The target is CutA1, a divalent ion tolerance protein from Methanobacteriaceae.

Target sequence: MYSMVYITTSGGEESKKIAKTLLKEKLVACANIINNMESIYWWEGKLEEDVESILLVKTRSELVDKVIDKVREIHSYQTPCALEIQIKKGSPDYLAWLDDSLLK

Starting nanobody, numbered sequentially along the chain: EVQLQASGGGLVQPGGSLRLSCAASGITVSDYIMSWYRQAPGKQREVVATIAISGTTHYQDSVEGRFTISRDMAKNTVYLQMNSLKPEDTAVYFCNAFLDYKDDEHYWGQGTQVTVSS

Modelled complex:
């Protein structure tokens, strides 16, 4: 089984730092970074707007807990967003590459 | 020079079985991600089965449980065992080797025709 982990960060430099750490440890096969993400949320009873970065990573579902633990360790936020999104289907050739890129 | 020689196609009735072979030279099959693709007339080529370098296998939903990809290191050959064949499995089947999902260097074999009909 394979999964994405949806991670939000303070900006592109943080996303790159986290992505490179996860890749070097072979906890994820690849990382996609989307900068200048508009974030809208409740803060102190008001709607707040902010600019953040999205970091999407792909990994084996069994590694997700290790990915989340590493994100919590190195993330600048005290309570970072790191959410598993399960992958129901993918092309066999891509999934084979993804699997070969990860810890055994 | 890398060569992938696919063979084993033929005409079978629905419910029948075939075993395709892909003999490789110029590469070692365990060093590459090895796949079987198929192409029906008027359709785009699609991947049906892949064996990762690790040996883990992956299948398209439509063939999972019916097809089995395997490799024989001593013969440097990749196989596709096709069971419970259906008319929609009719296609030219190709074997393929690659290393990276963005790599333009895919090695392709010649196709072998599989026809499933009454």

All structures and binding outcomes here are computational predictions, and none has been measured.

## Mutant 1: S35K and I53K

Together, S35K and I53K sharply weaken predicted binding. In the starting design, our first incumbent, CDR1 residue S35 only grazes target D93. I53 in CDR2 rests against target D100 and hydrogen bonds to it through its backbone. Lysines near these aspartates sound complementary, but the mutant has no reliable bound structure, so we cannot tell which replacement causes the trouble.

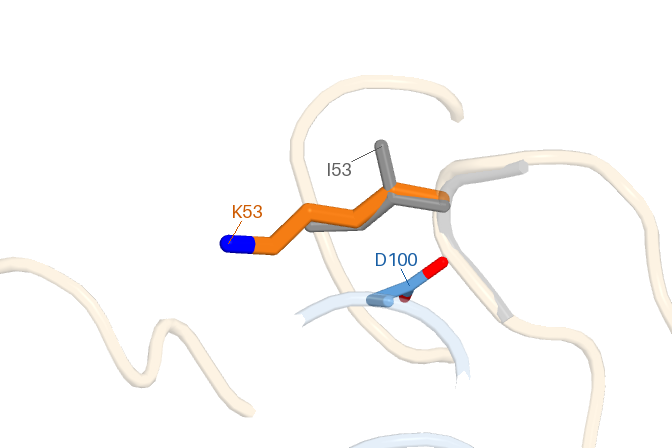
I53K near target D100, with the mutant laid onto the earlier design's pose, the old side chain in gray, the new one in orange and target residues in blue. These views use one predicted model apiece and draw its polar contacts as dashes; some don't hold up in repeat predictions, and the text doesn't count them.

## Mutant 2: T56K and D100N

Incorporating T56K and D100N is expected to boost affinity. At CDR2 position 56, a hydrogen bond to target D99 becomes a salt bridge, though the lysine also comes near the target's positive R60. The binder's own residue 100, in CDR3, brushes target W97 before and after. Both replacements make the binder more positive, which plausibly suits a target helix carrying D93, D99 and D100. This pair becomes the incumbent.

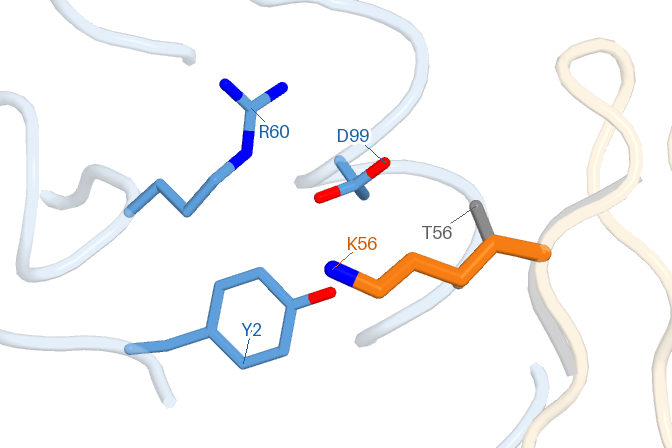
T56K with target Y2, R60 and D99.

## Mutant 3: H58M and Y101P

The predicted effect of H58M and Y101P on binding is favorable. H58 in CDR2 hydrogen bonds to target Y2 and lies across P92, L95 and A96. Methionine gives up that bond, keeps the nonpolar patch covered and extends to target D99. In CDR3, proline touches target Y94 and W97 just as tyrosine does. A greasier residue 58 or a stiffer CDR3 could explain the gain, and both replacements carry forward.

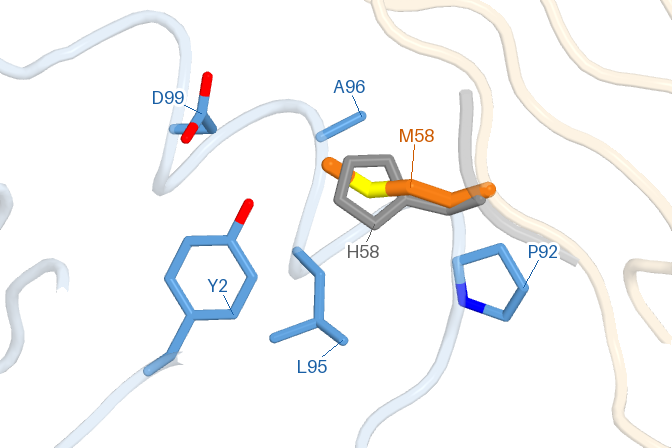
H58M with target Y2, P92, L95, A96 and D99.

## Mutant 4: S54D and F98L

Relative to the incumbent, S54D with F98L greatly reduces predicted binding. S54 in CDR2 hydrogen bonds to target D100 through both side chain and backbone. Aspartate keeps only the backbone bond and puts a negative charge beside target D99 and D100, where repulsion is likely. In CDR3, F98 leans on target D93 and W97, while leucine finds no consistent partner.

Elsewhere, binder V47 loses target D93 and binder T50 loses target A96, although M58 gains a contact with target Y2.

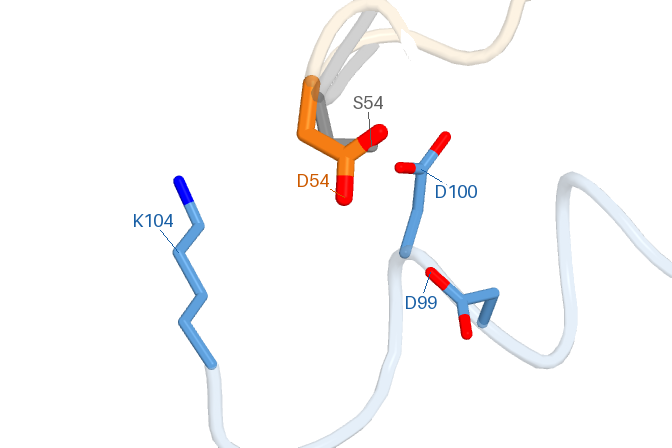
S54D with target D99, D100 and K104.

## Mutant 5: K56T and P101F

The K56T, P101F mutant behaves as a weaker binder in the predictions. Restoring threonine trades the salt bridge with target D99 for the original hydrogen bond. Phenylalanine meets the same target Y94 and W97 as proline, and binder M58 picks up target Y2. The result fits a useful role for the salt bridge, but losing proline's rigidity may matter too. The incumbent keeps K56 and P101.

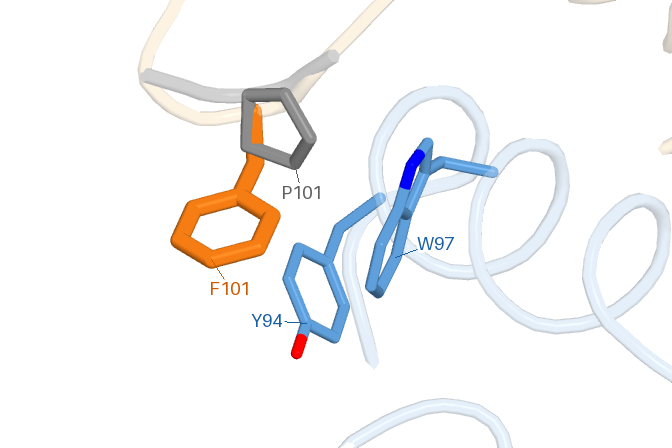
P101F with target Y94 and W97.

## Mutant 6: T50M and N100V

T50M with N100V is strongly unfavorable for predicted binding. T50 in CDR2 nestles against target P92, D93 and A96 and hydrogen bonds to the backbone of D93, whereas binder N100 merely skims target W97. The mutant's placement on the target is uncertain. T50M is the likelier culprit, since methionine is longer and lacks the hydroxyl, but the pair does not separate the two effects.

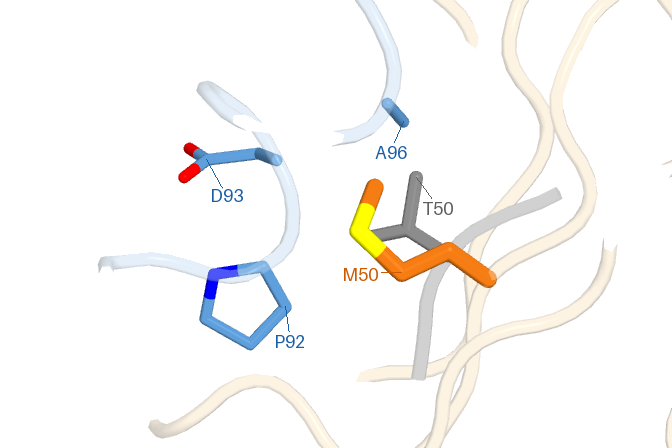
T50M with target P92, D93 and A96.

## Mutant 7: A52W and N100Y

A52W and N100Y substantially weaken modelled binding. In the incumbent, CDR2 residue A52 sits against target A96, and binder N100 is at the fringe, near target W97. No dependable complex emerges with the aromatics in place. Two alanines in contact imply a close approach, so tryptophan probably has too little room, although the tyrosine may contribute.

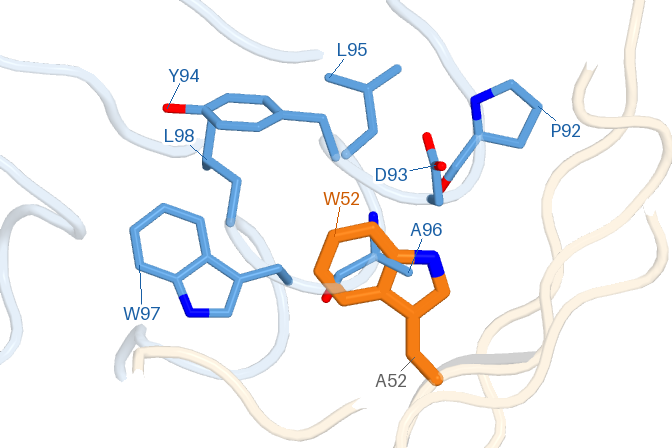
A52W, laid onto the earlier design's pose, with target P92, D93, Y94, L95, A96, W97 and L98.

## Mutant 8: I53D and F98L

Incorporating I53D and F98L is predicted to reduce affinity steeply. The pair removes the isoleucine that rests on target D100 and the ring that reaches target D93 and W97, and the binding arrangement becomes unresolved. An aspartate next to target D100 would be expected to repel it. Still, F98L also appears in mutant 4, so it may share responsibility for both losses.

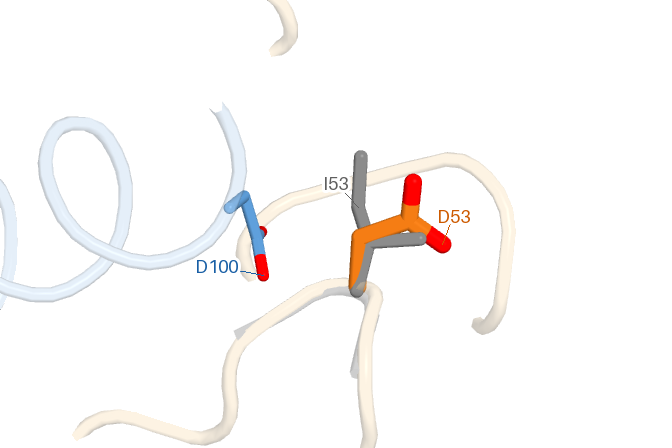
I53D with target D100.

## Mutant 9: T50F and Y59F

The computed effect of T50F and Y59F on binding is severely detrimental. Y59 in CDR2 only brushes target P92 and loses just a hydroxyl. Position 50 trades its backbone bond to target D93 and its fit against P92 and A96 for a bulky ring. There is no trustworthy structure to inspect, but alongside T50M this suggests that the site needs a small polar side chain.

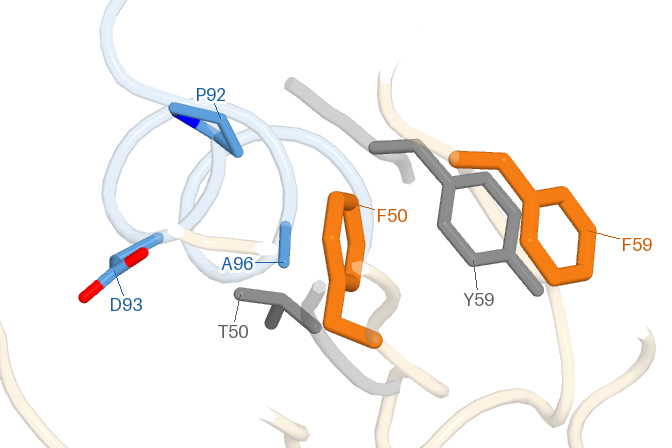
T50F and Y59F with target P92, D93 and A96.

## Mutant 10: A52Y and S54Y

Compared with the incumbent, A52Y with S54Y cuts predicted binding drastically. These CDR2 tyrosines replace the alanine touching target A96 and the serine bonded to target D100, and the mutant settles into no convincing position. Crowding at 52 would agree with the A52W result, though disturbing the serine's hydrogen bonds could also be costly.

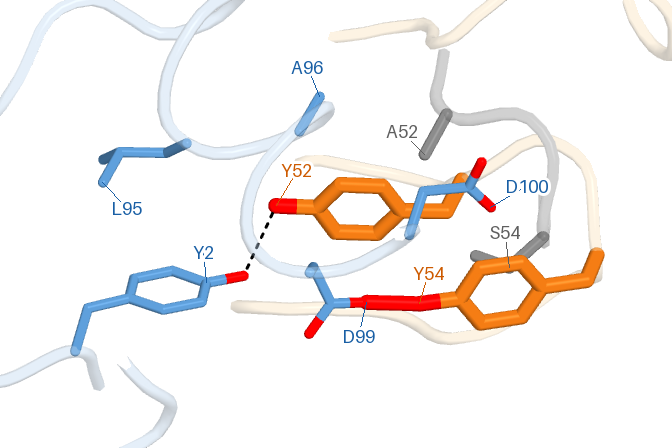
S54Y and A52Y with target Y2, L95, A96, D99 and D100.

## Mutant 11: I53R and M58H

The I53R, M58H mutant is modelled as a poorer binder. Arginine preserves isoleucine's contacts with target D100 and adds a salt bridge to it. Histidine regains its hydrogen bond to target Y2 and still covers P92, L95 and A96, but no longer reaches D99. Adding polar bonds is thus no guarantee of improvement. As in mutant 3, the comparison is consistent with methionine suiting this largely nonpolar patch better, though I53R may carry its own cost.

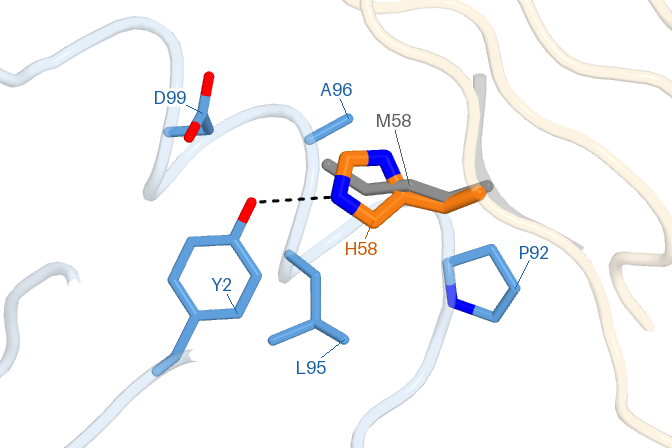
M58H with target Y2, P92, L95, A96 and D99.

## Mutant 12: M58F and K102R

M58F with K102R is favorable for predicted binding. Phenylalanine retains methionine's contacts with target P92, L95, A96 and D99 and adds Y2. In CDR3, K102 has no stable contact, while arginine lightly touches target C30 and W97. A broad, rigid ring covering more of the patch is the most natural explanation, with possible help from the arginine. Both replacements join the incumbent.

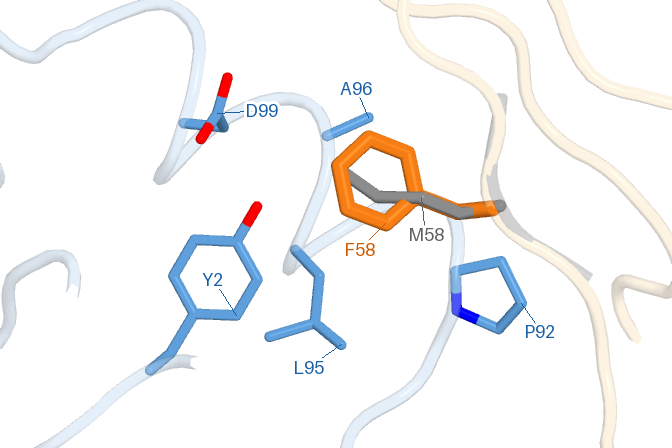
M58F with target Y2, P92, L95, A96 and D99.

## Mutant 13: F58V and R102K

F58V and R102K weaken predicted binding. Valine still touches target P92, L95 and A96 but falls short of Y2 and D99. Lysine gives up arginine's glancing contacts, and CDR1 residue I33 loses touch with target A96. Being nonpolar seems insufficient at position 58, where reach probably matters as well.

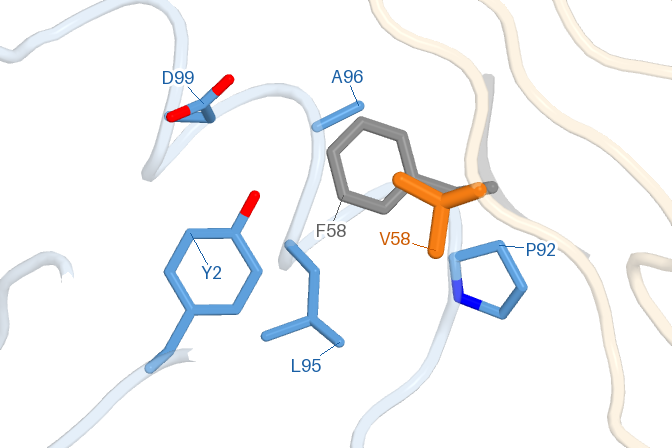
F58V with target Y2, P92, L95, A96 and D99.

## Mutant 14: S35L and S54T

Incorporating S35L and S54T is expected to lower affinity. Locally, little changes: leucine grazes target D93 as serine does, and threonine keeps both kinds of hydrogen bond to target D100. However, the binder's framework residue Y37 loses its hydrogen bond to target D93. The larger residue at nearby position 35 may disturb that bond, an indirect cost that the replaced residues' own contacts would not reveal.

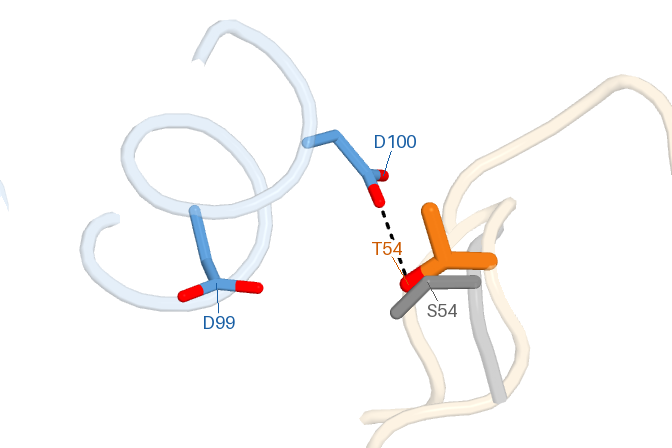
S54T with target D99 and D100.

## Mutant 15: F58L and L99F

The modelled effect of F58L and L99F on binding is detrimental. Leucine at 58 reaches target Y2, P92, L95 and A96, but misses D99. CDR3 residue 99 just brushes target W97 either way. Like histidine and valine, leucine lacks the D99 contact that methionine and phenylalanine share, which hints that spanning that side of the patch is valuable.

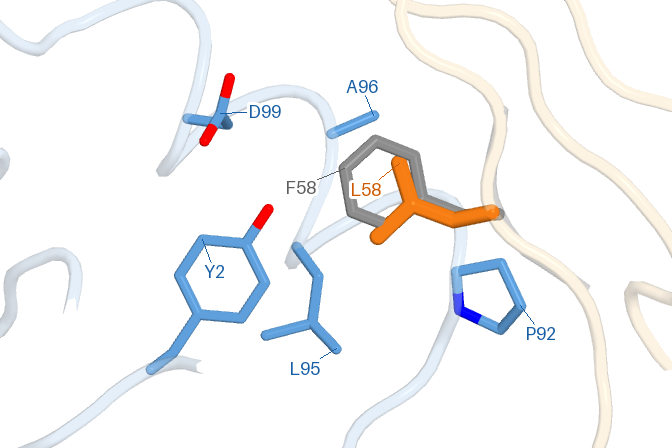
F58L with target Y2, P92, L95, A96 and D99.

## Mutant 16: S54R and F98M

Relative to the incumbent, S54R with F98M does essentially nothing to predicted binding. Arginine keeps the binder's backbone bond to target D100, lies against that residue and hydrogen bonds to the backbone of target D100 and L102. It also approaches the target's positive K26 and R60. Methionine at 98 holds on to target D93 but loses W97. Gains and losses may cancel, and the incumbent stays.

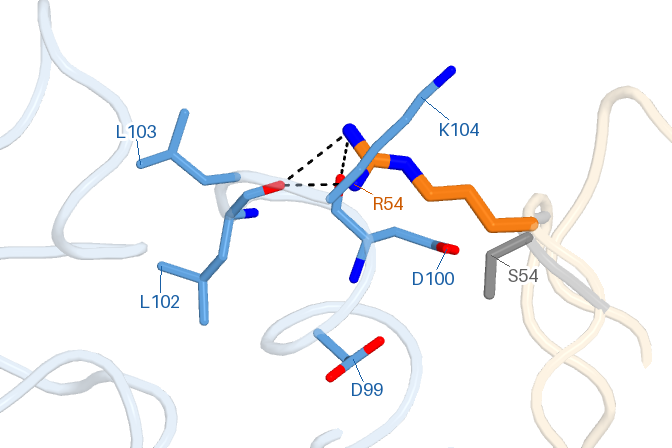
S54R with target D99, D100, L102, L103 and K104.

## What the predictions favor

The best design is mutant 12, with far better predicted binding than the start and a confidently modelled interface. It carries T56K, H58F, D100N, Y101P and K102R.

Final sequence: EVQLQASGGGLVQPGGSLRLSCAASGITVSDYIMSWYRQAPGKQREVVATIAISGKTFYQDSVEGRFTISRDMAKNTVYLQMNSLKPEDTAVYFCNAFLNPRDDEHYWGQGTQVTVSS

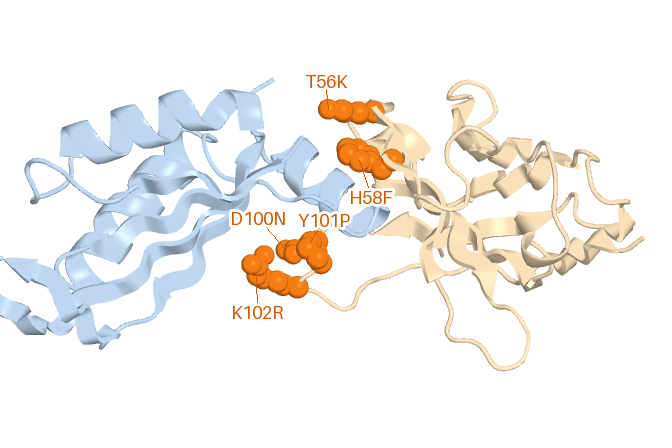
The final complex, with the target in pale blue, the binder in pale orange and side chains that differ from the start as orange spheres.

The predictions favor a binder that hugs the target's helix from P92 to D100, chiefly through CDR2. They prefer a large nonpolar residue at binder position 58, with phenylalanine spanning target Y2 to D99, and a lysine at 56 to pair with D99. Because every replacement came with a partner, these individual preferences remain inferences.

Close to the helix, the favored binder keeps the small T50 and A52, plus I53 and S54 against target D100, though arginine at 54 appears tolerable. I33, F98 and P101 supply nonpolar surfaces for target W97, with P101 also meeting Y94. From the framework, Y37 hydrogen bonds to target D93, V47 touches P92 and D93, and D61 forms a salt bridge with K89.

The predictions argue against bulk at binder positions 35, 50 and 52, aspartate at 53 or 54, and leucine at 98. Positive charge appears to help only in the right place: the mutants with lysine or arginine at 53 both fall behind, however inviting the acidic helix looks.